Antibody substitutions against a GCN5-related N-acetyltransferase

The target is a GCN5-related N-acetyltransferase from Hyphomicrobiales: MTDFQWVEKLAPEQYSEFHEFYSKEWWTSERTLDDVTHMLAHCDLLLFCLDAESRIAGFARVLTDFTFKAMVFDVIVSEKHRGQGLGQALVERILNQEKLKRVKSFELYCPERLVPFYEKLGFVKGTSSLLFNQR

Starting antibody Fv, numbered sequentially along each chain: VH: QVQLVQSGAEVKKPGASVKVSCKAFGYTFTSDAIHWVRQAPGQGLEWVGWINPYFDFTNYAQKFQGRVTMTRDTSISTAYMELSRLRSDDTAVYYCAREPIDLPFLDIWGQGTMVTVSS VL: DIQMTQSPSSVSASVGDRVTIACRASESIENLLNWYQQRPGKAPQLLIYAASTLQSGVPSRFSGSGSGTDFTLTINSLQPEDFATYYCQQTGSSTYTFGGGTKLEIK

Here is the predicted structure of the unmutated complex.
């Protein structure tokens, strides 16, 4: 069994490492360190997975009203650690957070190719449309 | 060594039920999904469904909805598939196969269990 | 459900030949297409995933290509151990459907 540490915040000296980890995804690649730092300060819940060398292996963030809905964003596992169930572990830990115990619905967006992954975690594909007003 | 070992062959009459087991070795059983796939004699592969043993969630092909139940016992790293109201066209080899939870392919297969439904 | 149409249903070829097998999805599945080999009397084995990525341990004479709806498996320099049935499988939807299979017979 591989040992992982789970934390809800990073020390400031870890933000550069996090930005490097975070920016490897296609939807995050143009986000600056400054914007990412601002984002981390304004999420309602952060979850980081650290490997045995205390390097960032996984991440997820949540925006919520703590009552009706929690939106899960940026479920990311490093390439090095894929295939070890960390994506499932990130989601499971979010769903079981004590401070989210009143939340009625956990929701997320994903590309079609990931629908089967999230269905295995109990998510059900919705029927609502997603509409954008991009600035 | 990662492997899936299935229970032995079964012979059943129409209307009966069968429960096939699939025991996992060499990996953390709850890390990955287990799929069930069947193959009638001389025919191709037919997907039956999956179970996520961590959450105990399942998904079944429409054809089997209402007749199949997939369960697991995490204390012995074993998945089960039960098929009820058997008919002769359920005669097939039933395979279990592992899907790494975050990689959509079936990389490890059990040896198969022949289920024969004789009229 | 996404239907997978596989062709041909069978092919006969000699050792050393190049063989191609086609698989068509009823709607786009991007690159979410796997190939499996099943030797007589054995369980299937994963050959290729994500349309073109060889599973570890698979000989380089196997290759996959395609995206969207049309996919091919190619075996270069056919060997006697390649006598088997080949199946494609889509994983682009909630159900994981297989193609009908292609039986490869080697003279």
């Amino acid at each position: 069994m591989t040992d992982f540490q789970w934390v809800e915040k990073l020390a400031p000296e870890q933000y550069s490492e996090f930005h490097e980890f975070y920016s490897k995804e296609w939807w995050t690649s143009e986000r600056t360190l400054d914007d990412v730092t601002h984002m981390l300060a304004h999420c309602d819940l952060l979850l980081f997975c650290l490997d045995a060398e205390s390097r960032i292996a996984g991440f997820a963030r949540v925006l919520t009203d703590f009552t009706f809905k929690a939106m899960v964003f940026d479920v990311i596992v490093s390439e090095k650690h894929r295939g070890q169930g960390l994506g499932q572990a990130l989601v499971e830990r979010i769903l079981n957070q004590e401070k989210l115990k009143r939340v009625k619905s956990f929701e997320l967006y994903c590309p079609e190719r990931l629908v089967p992954f999230y269905e295995k975690l109990g998510f059900v594909k919705g029927t609502s449309s997603l509409l954008f007003n991009q600035r | 060594q990662v492997q899936l070992v299935q229970s032995g062959a079964e012979v059943k009459k129409p209307g009966a039920s069968v429960k096939v087991s699939c025991k996992a070795f060499g990996y953390t059983f709850t890390s990955d999904a287990i799929h069930w796939v069947r193959q009638a004699p001389g025919q191709g592969l037919e997907w039956v469904g999956w179970i996520n043993p961590y959450f105990d969630f399942t998904n079944y092909a429409q054809k089997f909805q209402g007749r199949v139940t997939m369960t697991r016992d995490t204390s012995i790293s074993t998945a089960y598939m039960e098929l009820s109201r058997l008919r002769s066209d359920d005669t097939a080899v039933y395979y279990c196969a592992r899907e790494p939870i975050d990689l959509p392919f079936l990389d490890i297969w059990g040896q198969g269990t022949m289920v024969t439904v004789s009229s | 459900d996404i239907q997978m149409t596989q062709s041909p249903s069978s092919v006969s070829a000699s050792v050393g030949d190049r063989v191609t097998i086609a698989c068509r999805a009823s709607e786009s599945i991007e690159n979410l297409l796997n190939w499996y080999q099943q030797r007589p009397g054995k369980a299937p084995q994963l050959l290729i995933y994500a349309a073109s990525t060889l599973q570890s341990g698979v000989p380089s004479r196997f290759s996959g290509s395609g995206s969207g709806t049309d996919f091919t498996l190619t075996i270069n320099s056919l060997q006697p151990e390649d006598f088997a049935t080949y199946y494609c499988q889509q994983t682009g939807s909630s159900t994981y459907t297989f193609g009908g299979g292609t039986k490869l017979e080697i003279k």

All structures and binding outcomes here are computed predictions, not laboratory measurements.

How does VH W50Y, in CDR-H2, compare with the starting design?

Result: Predicted binding is greatly reduced. VH Trp50 rests against target Glu119 and Lys120, and tyrosine may be too small to cover them, though the mutant cannot be placed reliably enough to tell. The starting design remains the parent, meaning the best design so far.

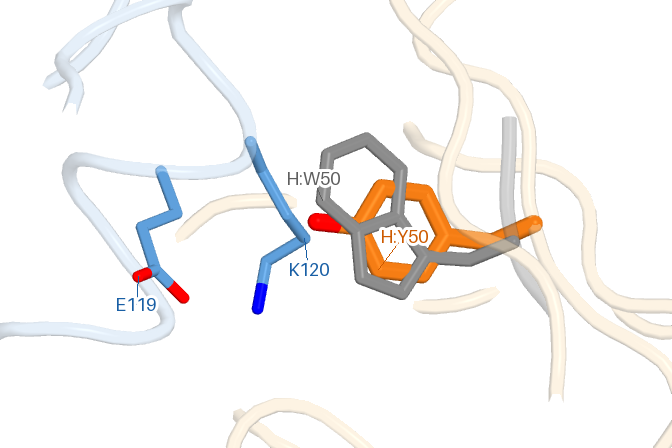
VH W50Y beside target Glu119 and Lys120, with the old side chain gray, the new one orange and target residues blue. Dashes in these pictures mark polar contacts in a single prediction; only those that persist from model to model count as bonds in the text.

What does VL N31D do in CDR-L1?

Result: The modelled interaction gets stronger, and this mutant becomes the parent. Neither side chain holds a steady contact with the target, so the contacts leave the gain unexplained. The added negative charge may suit a loop lying near target Arg113.

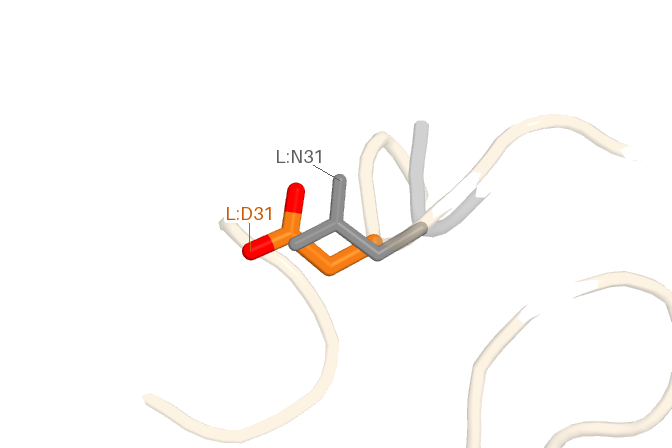
VL N31D, with no target residue close enough to draw.

What follows from VH N52D+F57R+E99V+D102Q, across CDR-H2 and CDR-H3?

Result: The mutant badly underperforms in silico. In the parent, VH Asn52 hydrogen-bonds to target Gln88 and the Lys120 backbone, VH Phe57 lies against target Leu121 and Gly122, VH Glu99 forms a salt bridge with target Lys120, and VH Asp102 bonds to the target Gly85 backbone. The mutant has no dependable pose, and no single substitution can be blamed.

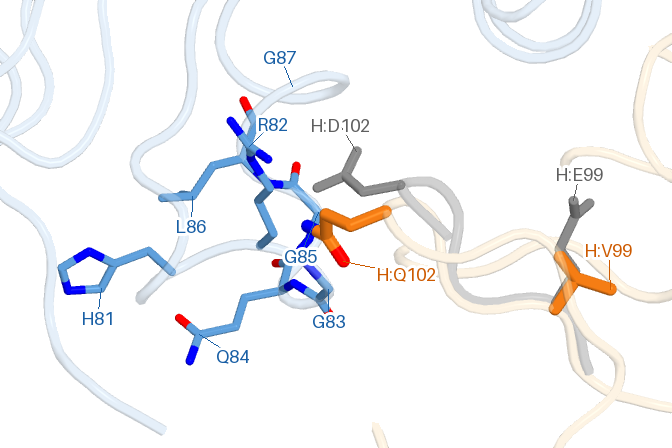
VH E99V+D102Q laid onto the parent's pose, beside target His81 through Gly87.

How does the charge reversal VL E30K fare in CDR-L1?

Result: It is predicted to weaken binding. VL Glu30 only grazes target Arg113, but lysine puts a positive charge close to that arginine, which probably repels it.

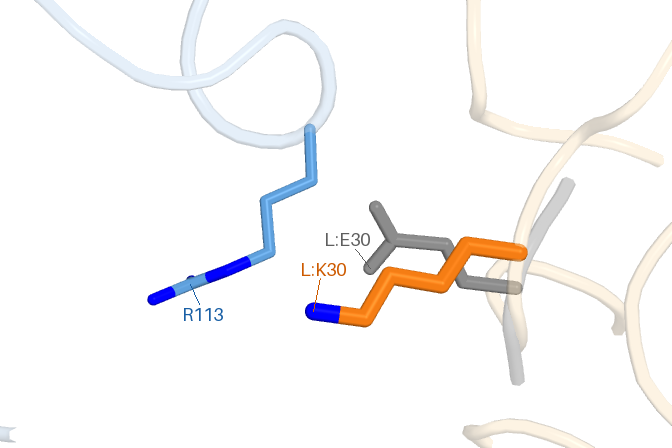
VL E30K beside target Arg113.

What happens with VH D32Y+F57V, in CDR-H1 and CDR-H2?

Result: Predicted binding is improved, and both substitutions are carried forward. VH Asp32 had no steady contact, whereas tyrosine brushes target Gly83. VH Val57 trades phenylalanine's packing against target Leu121 and Gly122 for glancing contacts. Elsewhere, VH Tyr54 gains a hydrogen bond to target Asn96 and VH Pro100 settles against target Gly83, although some other packing is lost. Neither substitution can be credited alone.

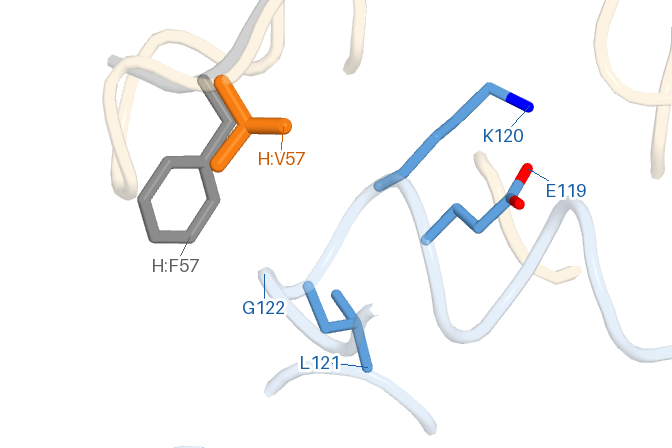
VH F57V beside target Glu119, Lys120, Leu121 and Gly122.

What is the effect of VL S94Y, in CDR-L3?

Result: The modelled interaction gets weaker. VL Ser94 hydrogen-bonds to target Glu119, while tyrosine merely leans against it. A short hydroxyl side chain seems better placed to meet this carboxylate.

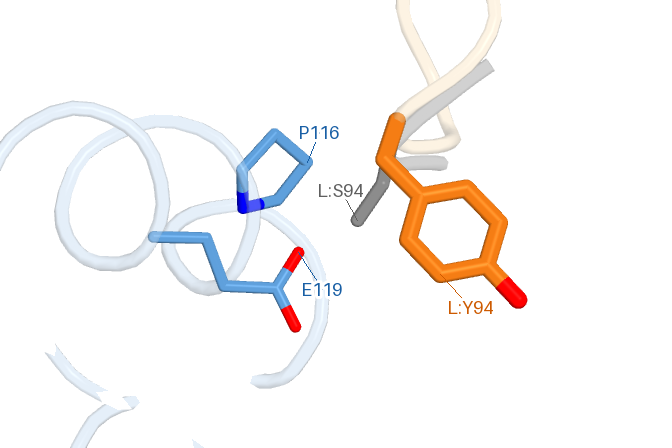
VL S94Y beside target Pro116 and Glu119.

How does VH P104M, in CDR-H3, compare with the parent?

Result: This mutant is expected to be a much stronger binder and becomes the parent. Proline made no lasting contact, but methionine reaches target Leu114, plausibly burying hydrophobic surface on that helix. Removing proline may also let the loop adjust, and VH Tyr32 now hydrogen-bonds to the target Gly83 backbone.

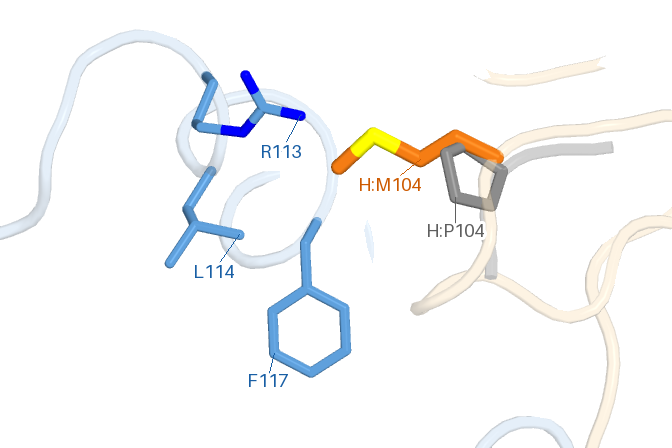
VH P104M beside target Arg113, Leu114 and Phe117.

What does VH N52H do in CDR-H2?

Result: Predicted binding is reduced. Histidine keeps the hydrogen bond to target Gln88 and the packing against target Lys120, but loses the bond to the Lys120 backbone. Asparagine's compact amide appears suited to bridging both partners.

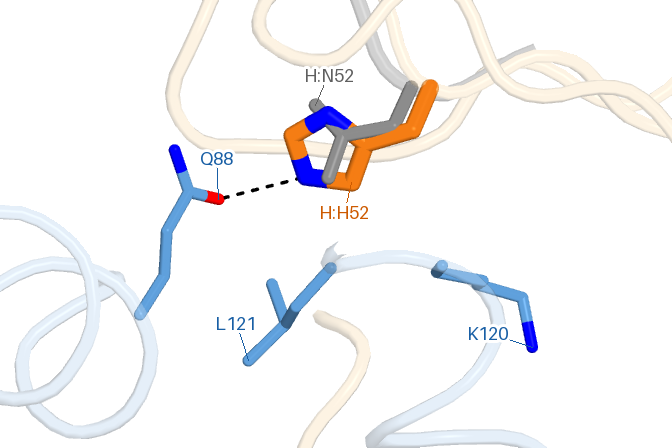
VH N52H beside target Gln88, Lys120 and Leu121.

What about VH N52A, at the same position?

Result: The modelled interaction gets much weaker. Alanine still touches target Lys120 but makes neither hydrogen bond, and nearby VH Tyr54 loses its hold on target Glu92. The comparison with histidine suggests that each of asparagine's bonds contributes.

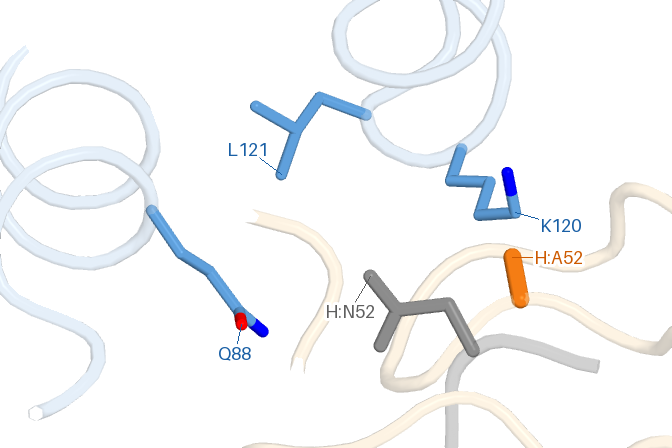
VH N52A beside target Gln88, Lys120 and Leu121.

How does VH S31K+Y32F+N52Y fare together with VL L32I?

Result: The combination underperforms in silico. VH Lys31 replaces serine's faint contacts with a salt bridge to target Glu92 and a backbone bond to target Gln88. VH Tyr52 hydrogen-bonds to both, and VL Ile32 meets target Arg113 as leucine did. However, VH Phe32 and Tyr52 give up the bonds to the target backbone at Gly83 and Lys120, respectively. These losses may outweigh the gains, but the individual effects cannot be separated.

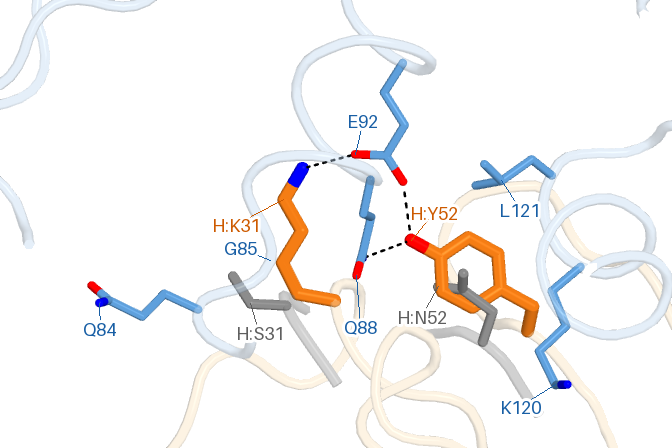
VH S31K+N52Y beside target Gln84, Gly85, Gln88, Glu92, Lys120 and Leu121.

What happens when VH Y54R, in CDR-H2, joins VL L32Y, in CDR-L1?

Result: The pair is predicted to weaken binding sharply. VH Arg54 replaces tyrosine's hydrogen bond to target Glu92 with a salt bridge. VL Tyr32 still lies against target Arg113, but the salt bridge that VL Asp31 makes to this arginine in the current parent disappears. The larger ring may disturb that pairing, though either substitution could be responsible.

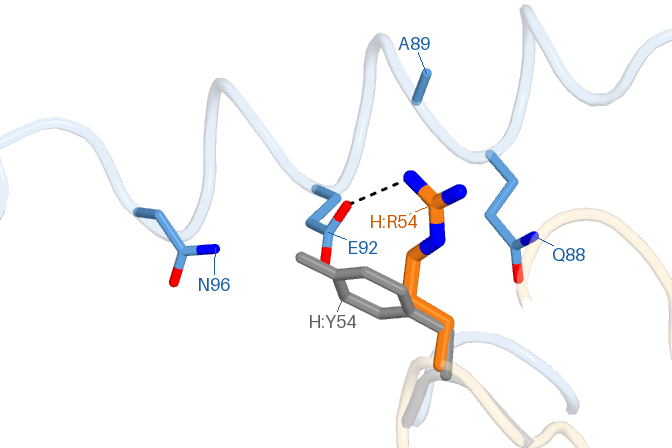
VH Y54R beside target Gln88, Ala89, Glu92 and Asn96.

How does VH I101L, in CDR-H3, behave with VL Y96W, in CDR-L3?

Result: Predicted binding is greatly reduced. VH Leu101 keeps isoleucine's contacts with target Phe117 and Lys120 and adds target Gln88. VL Trp96 lacks tyrosine's hydroxyl and loses the hydrogen bond to target Lys120, scarcely reaching it. That is a plausible cost, but leucine's different branching may matter too.

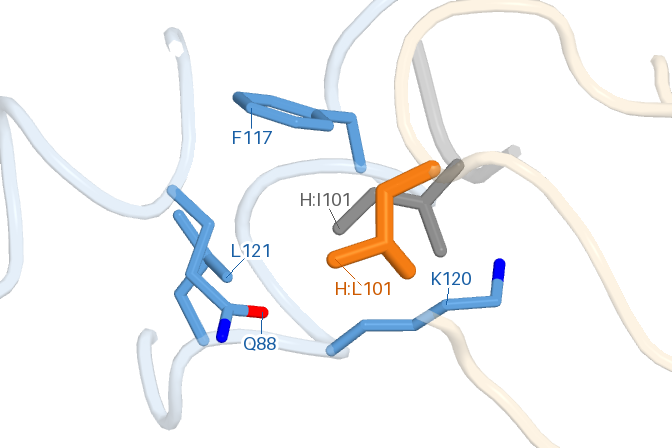
VH I101L beside target Gln88, Phe117, Lys120 and Leu121.

What does VH I101Y do on its own?

Result: The mutant is expected to be a much weaker binder. Tyrosine also retains target Phe117 and Lys120 and reaches Gln88. Around it, however, VH Tyr32 and Pro100 lose contacts with target Gly83, and VH Tyr54 loses its hydrogen bond to target Glu92. The extra bulk probably shifts neighbouring loops.

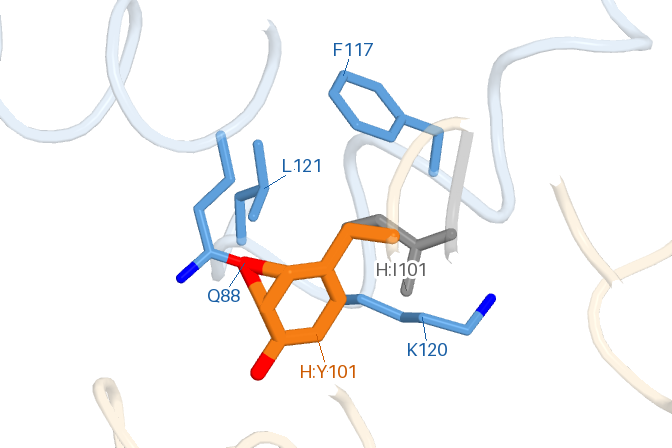
VH I101Y beside target Gln88, Phe117, Lys120 and Leu121.

How does VH P100Y, next door in CDR-H3, fare?

Result: It underperforms by a wide margin in silico. Tyrosine sits against target Gly83 as proline did, but hydrogen bonds from VH Tyr32 to target Gly83 and from VH Tyr54 to target Glu92 disappear. Small, rigid proline may maintain a loop shape that supports them.

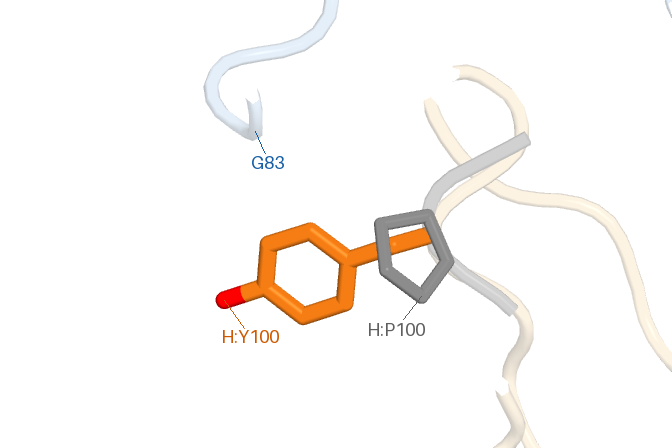
VH P100Y beside target Gly83.

What follows from VH N52I+F105A, in CDR-H2 and CDR-H3?

Result: The modelled interaction gets far weaker. Like alanine, VH Ile52 touches target Lys120 without either of asparagine's hydrogen bonds. Neither residue at VH position 105 steadily contacts the target, so any effect there is probably indirect and cannot be isolated here.

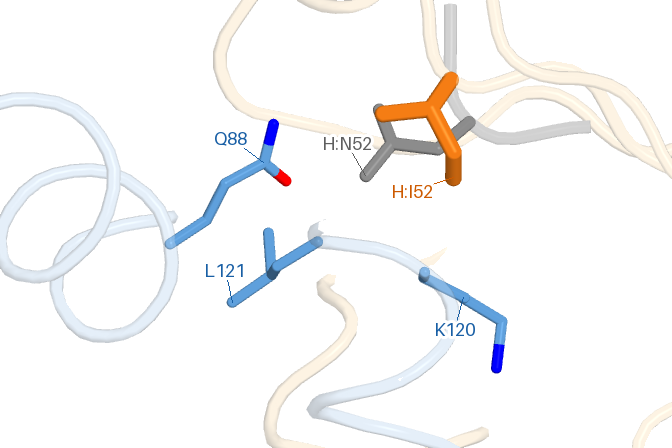
VH N52I beside target Gln88, Lys120 and Leu121.

What happens with VH M104F, in CDR-H3, and VL T91S+G92Y+S93T, in CDR-L3?

Result: This mutant outperforms the parent in silico and replaces it. VH Phe104 keeps methionine's contact with target Leu114 and adds target Phe117. VL Tyr92 lies against target Glu112 and Arg113, where glycine had no steady contact, while VL positions 91 and 93 only skim target Pro116 before and after. The new rings may cover the helix more fully, though neither is tested alone.

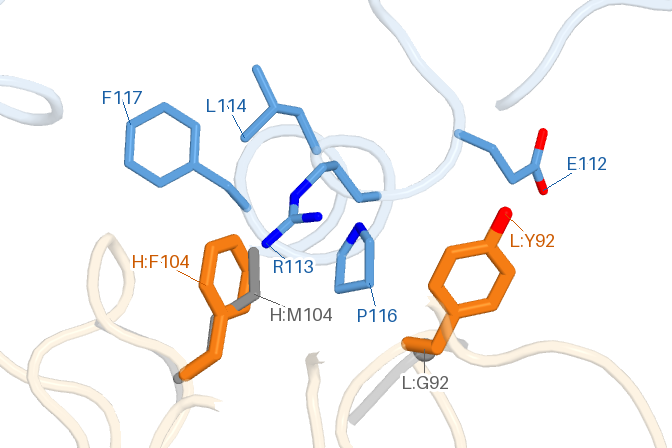
VH M104F and VL G92Y beside target Glu112, Arg113, Leu114, Pro116 and Phe117.

The best design of the series carries VH D32Y+F57V+P104F and VL N31D+T91S+G92Y+S93T. Its interface is modelled with confidence, and it is predicted to bind far more strongly than the starting design.

Its sequence: VH: QVQLVQSGAEVKKPGASVKVSCKAFGYTFTSYAIHWVRQAPGQGLEWVGWINPYFDVTNYAQKFQGRVTMTRDTSISTAYMELSRLRSDDTAVYYCAREPIDLFFLDIWGQGTMVTVSS VL: DIQMTQSPSSVSASVGDRVTIACRASESIEDLLNWYQQRPGKAPQLLIYAASTLQSGVPSRFSGSGSGTDFTLTINSLQPEDFATYYCQQSYTSTYTFGGGTKLEIK

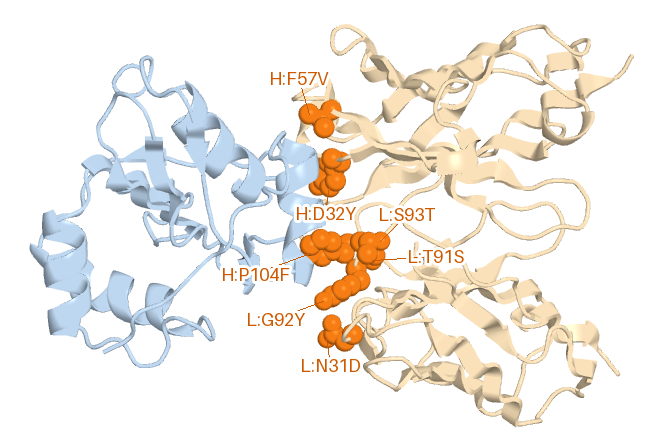
The whole final complex, with the target pale blue, the binder pale orange and side chains that differ from the start as orange spheres.

The predictions favor a binder that surrounds target Lys120 with an acid at VH Glu99, a hydroxyl at VL Tyr96, and packing from VH Ala33, Trp50 and Ile101. They prefer asparagine at VH position 52, linking target Gln88 to the Lys120 backbone, with aromatic VH Tyr54 and Phe55 against the helix bearing target Glu92. They also favor a large hydrophobic residue at VH position 104 against target Leu114 and Phe117, acids at VL positions 30 and 31 for target Arg113, and a small hydroxyl side chain at VL position 94 for target Glu119. VH Tyr32 and VL Tyr92 extend the interface, though each is introduced only in combination.

The same predictions argue against positive charge beside target Arg113, a smaller ring at VH position 50, bulky rings at VH positions 100 and 101 or VL position 94, and giving up the hydrogen bonds of VH Asn52, even in exchange for new contacts.